# Reading a minibinder interface, swap by swap

The target is a dinitrogenase iron-molybdenum cofactor biosynthesis domain-containing protein from Actinomycetota, possibly just one domain of it.

Target sequence: MIVCVPVLPDGTVDPRWGRADRLAVADVEDGRVRSWEEHQVDWSVRHDEGSAARHHARVARFLLDHHVHDVVAHHVGEGMVRQLGIMKVVLHLGAEGDARAAVVRALASDTAPPGRPALLEGPADSDSTGVGPATPPTA

Starting 76-residue minibinder: SEEEEEIEEELEKFRQEVLEELAQQENMTVEEIRRMHAAVKRKARERFPNASEEQIEDVEANLDVVFEDLLREAAQ

The site is mostly helical. One stretch of the target presents S51, A53, R54, H56, A57, A60, R61 and L64, and another presents R82, Q83, I86, M87 and K88. The binder meets them with its helices 1 and 3.

Every structure and outcome here is a model's prediction, not an experimental measurement. Each round applies one or more swaps to the parent sequence, meaning the best design so far, and is compared with it.

## Round 1

Together, Q16D, E20R and K43E leave the binder's predicted hold on the target far looser. In the parent, helix 1 engages the target's R82 through a hydrogen bond from Q16 and a salt bridge from E20, while K43, on helix 2, makes no steady contact. The variant cannot be placed reliably, so we can neither read new contacts nor single out a swap.

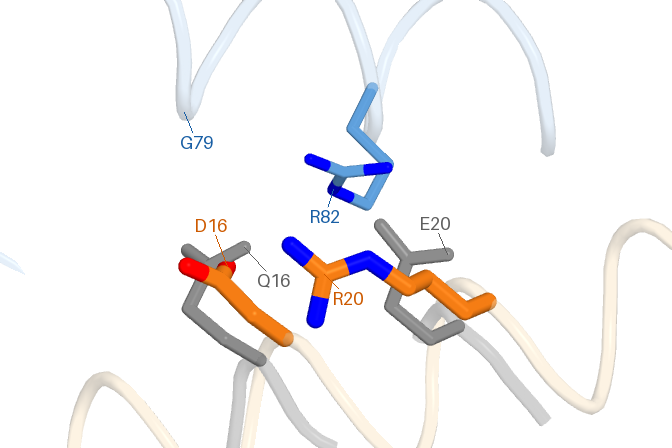
Q16D and E20R near the target's G79 and R82, with old side chains gray, new ones orange and target residues blue. Dashes in these pictures mark polar contacts in a single prediction; only those that persist from model to model count as bonds in the text.

## Round 2

Introduced together, E20N, E68I and D69E are a predicted setback for binding. N20 trades the salt bridge to the target's R82 for a hydrogen bond and packing. On helix 3, I68 gives up both a salt bridge to the target's R61 and contact with L64, while E69 still rests against L64 and M87. The lost ion pairs may contribute, although the binder's E54 gains one with the target's R54.

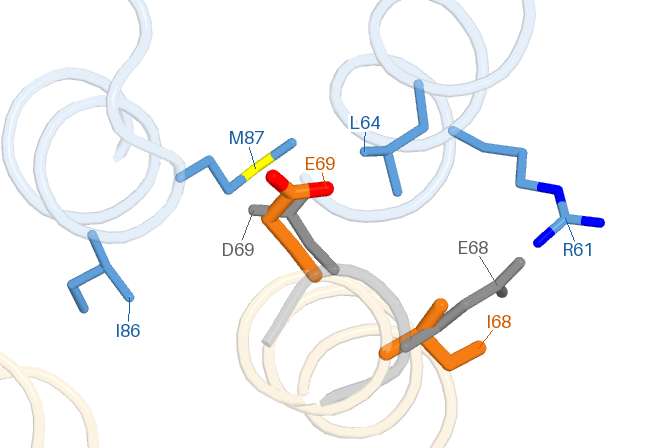
D69E and E68I beside the target's R61, L64, I86 and M87.

## Round 3

The E12Y, L22Y, D58E variant is predicted to be far less able to bind, and its position on the target is uncertain. In the parent's helix 1, E12 grazes the target's A52 and A53, and L22 lies against I86. On helix 3, D58 hydrogen-bonds to the target's S51 and forms a salt bridge with R54. Either bulky tyrosine or the longer acid could spoil the fit.

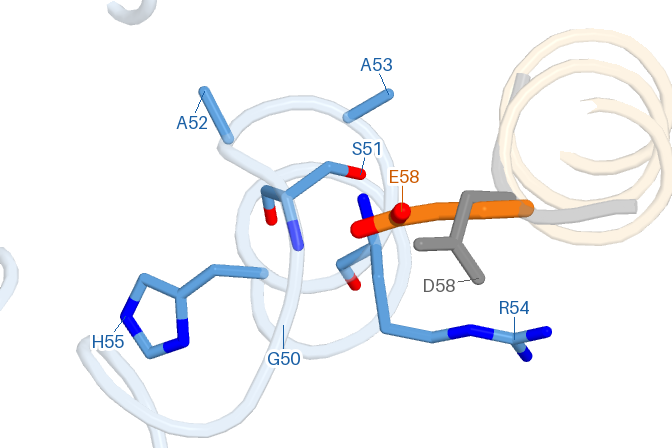
D58E, laid onto the parent's pose, with target residues G50 through H55.

## Round 4

It would seem that E20R, A23V and D69N leave predicted affinity higher, and this variant becomes the parent sequence. V23 fits against the target's R82 and I86, where alanine only brushed I86. N69 keeps its contacts with the target's L64 and M87 but sheds a charge, which may suit those nonpolar neighbors. R20, surprisingly, replaces a salt bridge with a like charge near the target's R82. E20R also appears in round 1, so it alone does not decide the outcome.

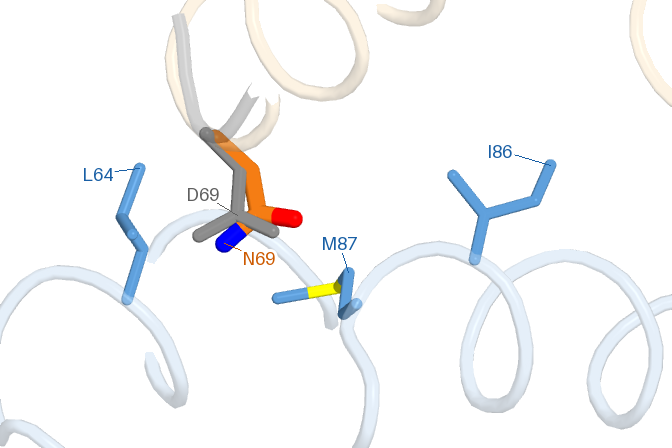
D69N among the target's L64, I86 and M87.

## Round 5

If E73Q is made, the binder is expected to bind better, and the swap is carried forward. At this position on helix 3, the parent's glutamate only skims the target's K88. Glutamine settles against K88 and hydrogen-bonds to the backbone of I86. An amide can donate a hydrogen bond to a backbone carbonyl, which a carboxylate cannot, and this plausibly explains the gain.

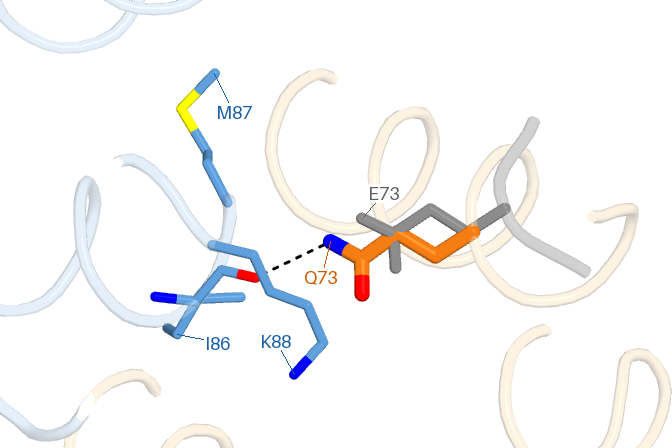
E73Q beside the target's I86, M87 and K88.

## Round 6

R15Q leaves the modelled hold on the target looser. From helix 1, arginine lies against the target's A53 and hydrogen-bonds to H56, whereas the shorter glutamine just grazes A53. The binder's N62 shifts its contacts toward the target's H56 and A57, apparently without making up the loss.

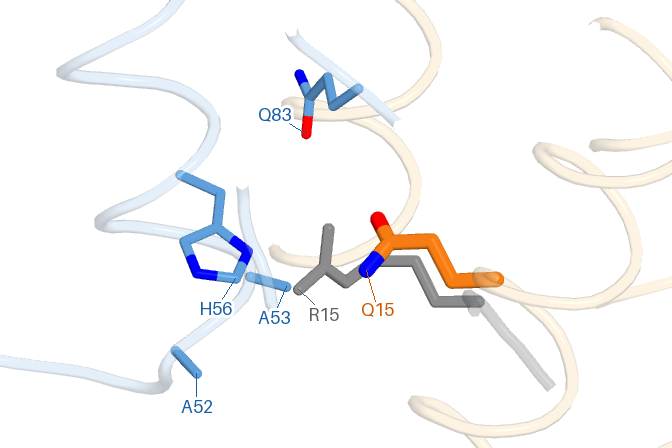
R15Q with the target's A52, A53, H56 and Q83.

## Round 7

V23A is predicted to be a roughly neutral change, and the parent stays. Valine's packing against the target's R82 and I86 shrinks to a faint touch on I86. Since this undoes one swap from round 4 at little cost, that gain more likely comes from E20R, D69N or both.

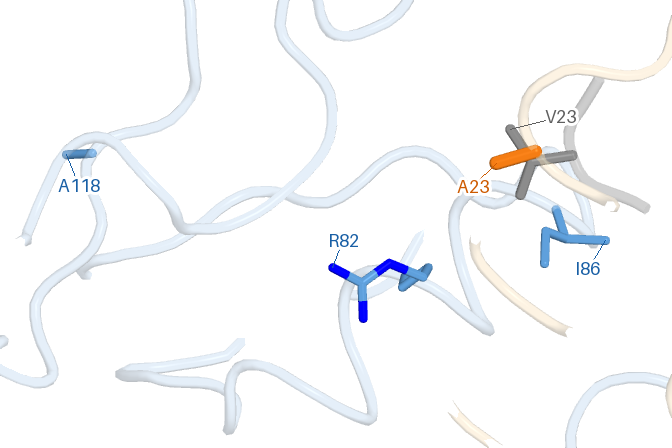
V23A with the target's R82, I86 and A118.

## Round 8

The Q16A, R20M, V65L variant is computed to be less able to bind. A16 touches the target's R82 but cannot keep the hydrogen bond, and M20 hardly reaches R82. On helix 3, L65 adds the target's L64 to valine's contacts with A60 and R61, while the binder's V23, V66 and E68 lose packing. Removing a like charge and enlarging a hydrophobic side chain sound helpful, but neither is tested alone here.

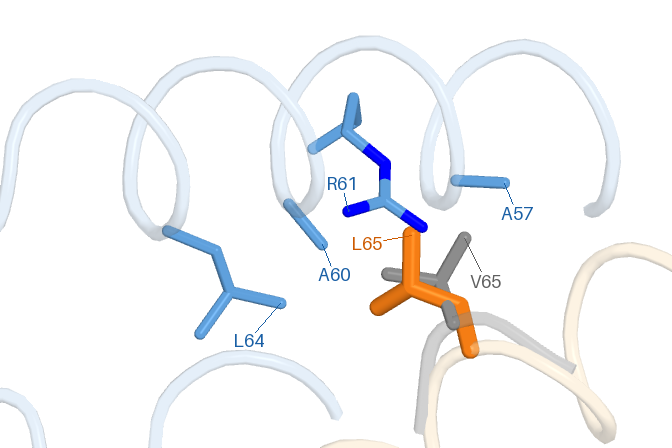
V65L against the target's A57, A60, R61 and L64.

## Round 9

It would seem that D58F leaves predicted affinity much lower, with no dependable placement of the binder. Phenylalanine can supply neither aspartate's hydrogen bond to the target's S51 nor its salt bridge to R54. This single swap suggests an important polar anchor.

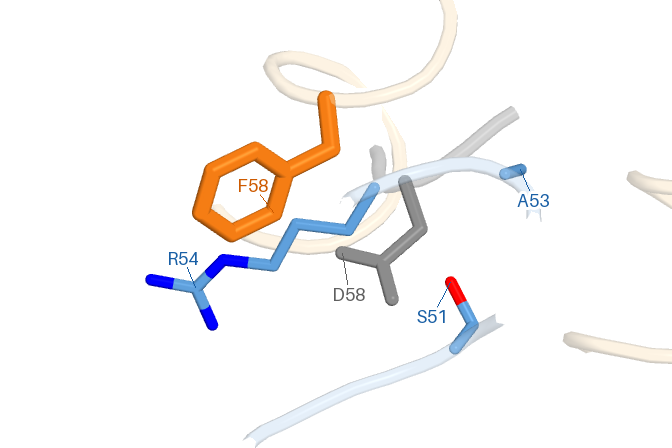
D58F near the target's S51, A53 and R54.

## Round 10

If R15L, E68D and R72M are made, the binder is expected to bind worse. L15 still meets the target's A53 but loses the hydrogen bond to H56. D68 keeps the salt bridge to the target's R61 but no longer reaches L64. M72, on helix 3, retains contact with L64 and removes a like charge near R61. The loss at position 15 echoes round 6, though the swaps cannot be separated.

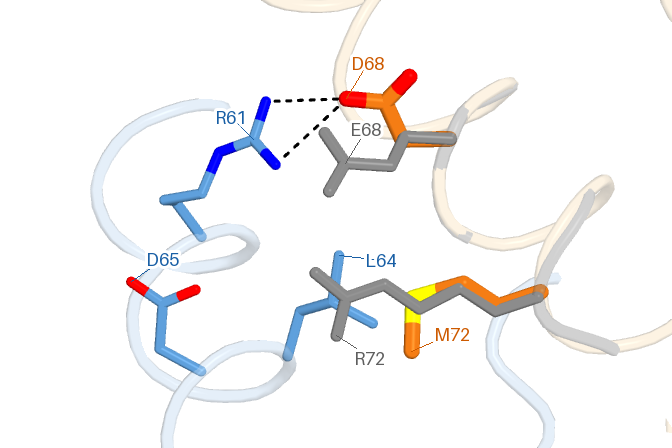
R72M and E68D near the target's R61, L64 and D65.

## Round 11

D58R leaves the computed hold on the target far looser. Arginine still touches the target's S51, but the hydrogen bond and the salt bridge to R54 are gone. With rounds 3 and 9, this points to a need for a short acid, although length alone is never tested.

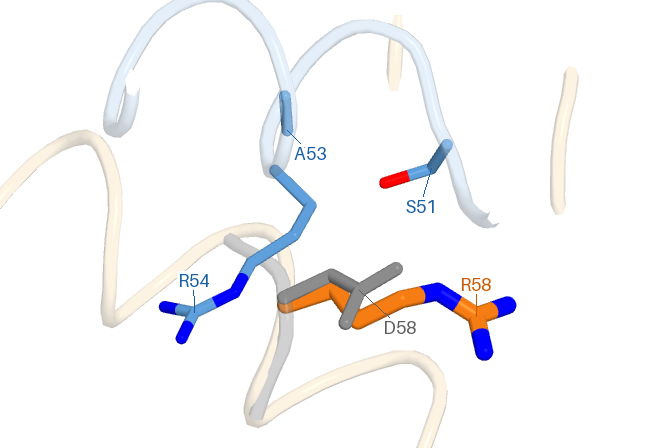
D58R near the target's S51, A53 and R54.

## Round 12

Introduced into this binder, Q73W is a predicted setback. Tryptophan keeps contact with the target's K88 but drops the hydrogen bond to the I86 backbone. The binder's N69 picks up a bond to that backbone, yet this does not appear to replace glutamine's contribution.

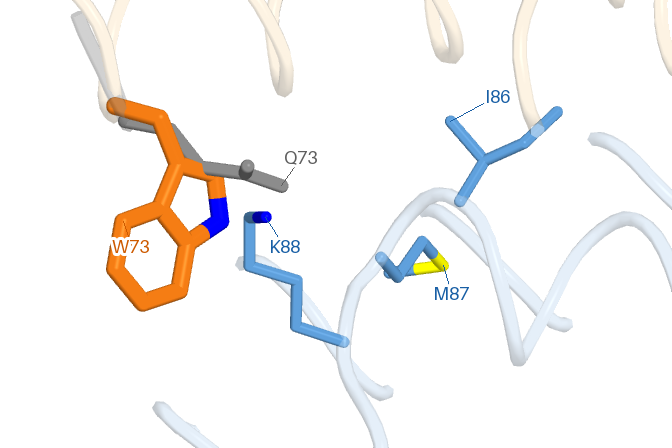
Q73W beside the target's I86, M87 and K88.

## Round 13

The Q16E variant is predicted to be less able to bind. Its hydrogen bond to the target's R82 becomes a salt bridge, which looks attractive in isolation. However, the binder's V23 loses contact with R82, and its L70 with the target's I86. The new ion pair may come at the expense of the surrounding fit.

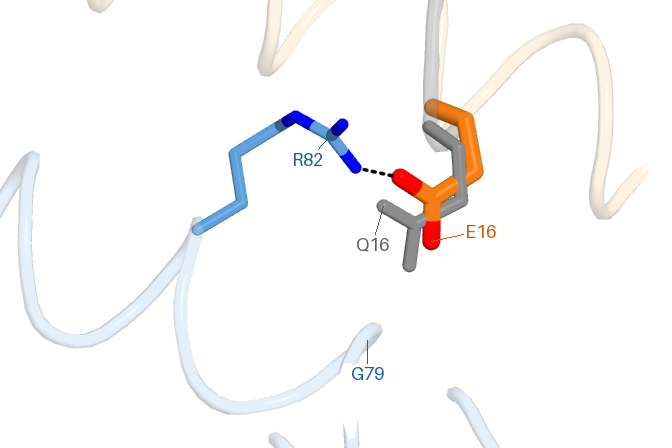
Q16E near the target's G79 and R82.

## Round 14

It would seem that L19H leaves modelled affinity higher, and this variant becomes the parent sequence. Leucine, on helix 1, rests against the target's R82 and I86. Histidine keeps both and adds Q83, while the binder's R15 gains packing against the target's H56. A flat, polar ring may suit this partly polar surface better than a purely aliphatic side chain.

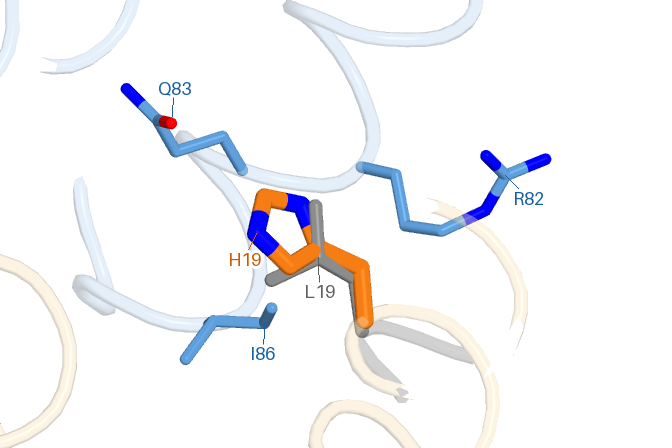
L19H against the target's R82, Q83 and I86.

## Round 15

If V23A is made in the new parent, the binder is expected to bind about equally well. Alanine only brushes the target's R82 and I86, where valine sits snugly. As in round 7, that packing seems to matter little, and valine stays.

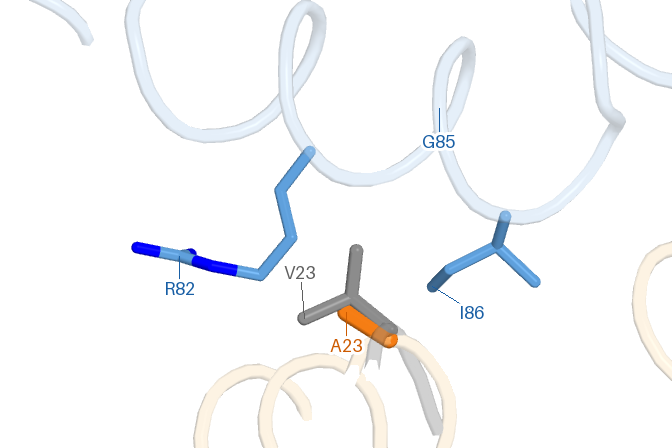
V23A near the target's R82, G85 and I86.

## Round 16

A61E leaves the predicted hold on the target looser. At this helix 3 position, alanine and glutamate alike only skim the target's R54 and A57, and no salt bridge forms. The contacts do not explain the decline.

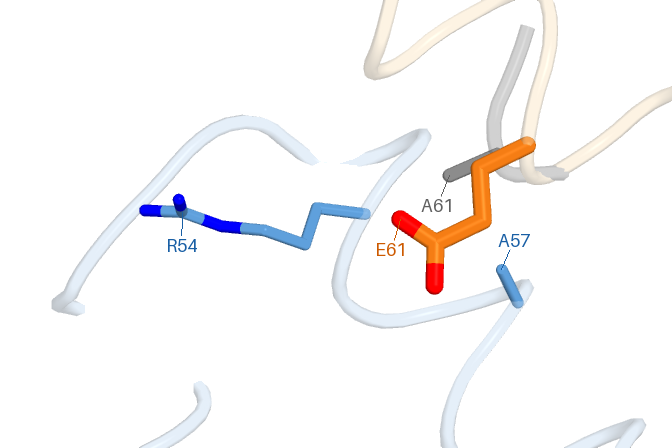
A61E near the target's R54 and A57.

## Round 17

Introduced together, R15L, H19N and E68D are a large predicted setback. L15 loses the target's H56 and scarcely reaches A53. N19 keeps only the target's I86, and D68 holds R61 but lets go of L64. The binder's R20 and L22 also lose packing, which suggests a broad loosening of helix 1.

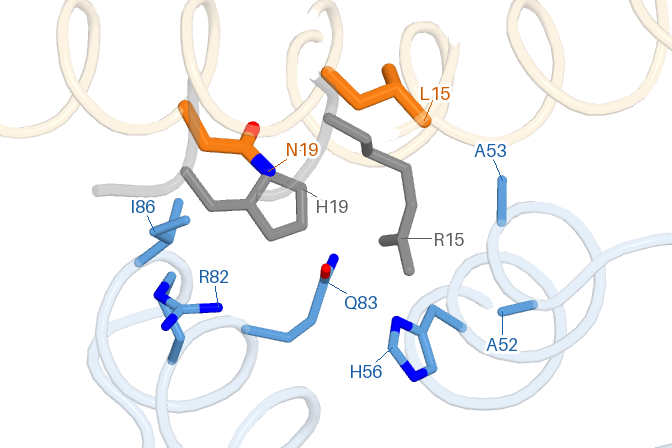
H19N and R15L with the target's A52, A53, H56, R82, Q83 and I86.

## Round 18

The N62L, E68Q, Q73N variant is computed to be far less able to bind. On helix 3, N62 touches the target's A53 and hydrogen-bonds to Q83. Leucine instead presses against H56, A57 and Q83, and the binder's R15 loses its hold on A53 and H56, perhaps crowded out. Q68 reduces the salt bridge with the target's R61 to a hydrogen bond, and the shorter N73 makes no steady contact. Any of these could contribute.

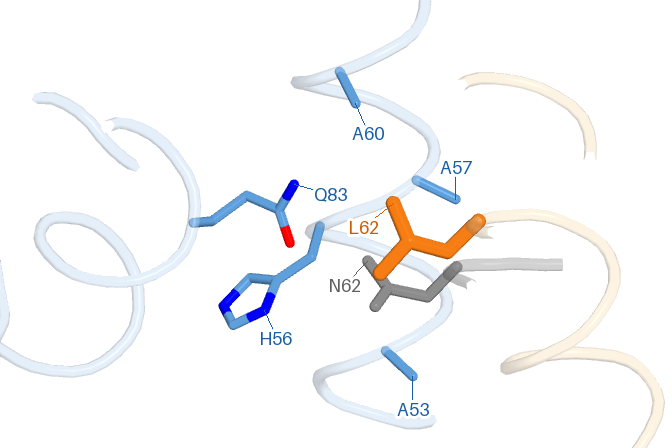
N62L among the target's A53, H56, A57, A60 and Q83.

## Round 19

It would seem that R15I leaves predicted affinity much lower. Isoleucine only grazes the target's A53 and loses H56 altogether. Every replacement at this position forfeits the hydrogen bond to H56, suggesting that arginine's reach and polar tip both matter.

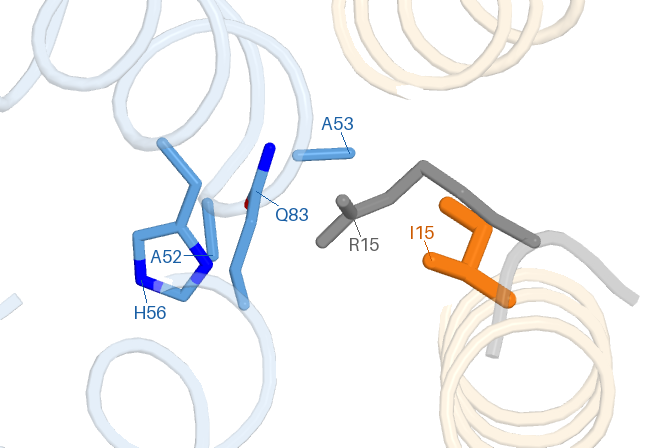
R15I with the target's A52, A53, H56 and Q83.

## The final design

The best design is the one from round 14, carrying L19H, E20R, A23V, D69N and E73Q. It is predicted to bind far better than the starting design, and its interface is modelled with confidence.

Final sequence: SEEEEEIEEELEKFRQEVHRELVQQENMTVEEIRRMHAAVKRKARERFPNASEEQIEDVEANLDVVFENLLRQAAQ

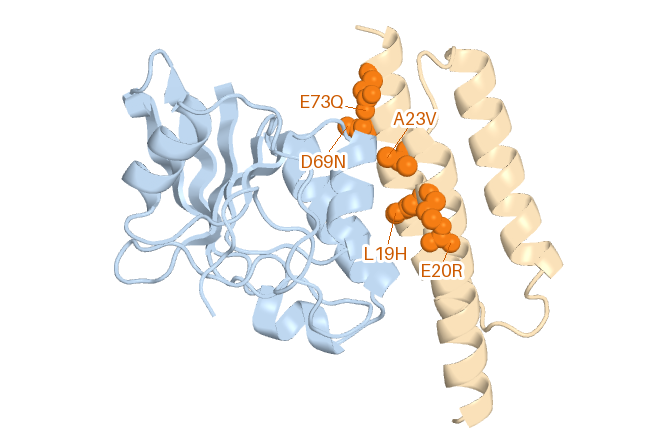
The whole final complex, with the target pale blue, the binder pale orange and side chains that differ from the start as orange spheres.

## What this target wants

The predictions favor two anchors on the binder: a long arginine at 15, reaching the target's A53 and H56, and aspartate at 58, engaging S51 and R54. Single swaps also support histidine at 19 against the target's R82, Q83 and I86, a neutral glutamine at 16 beside R82, and glutamine at 73 for the I86 backbone.

Evidence elsewhere comes largely from combined swaps. It leans toward the binder's N62 facing the target's Q83, E68 spanning R61 and L64, and an uncharged N69 against L64 and M87. The binder's L22, V65, V66 and L70 supply nonpolar packing, position 23 accepts alanine or valine, and R20 is tolerated despite its charge.

The predictions disfavor shorter side chains at binder position 15, bulk or positive charge at 58, tryptophan at 73, and glutamate at 16, 61 or 73. A basic residue on this target is not reason enough to place an acid opposite it, since shape and hydrogen-bond geometry appear to matter alongside charge.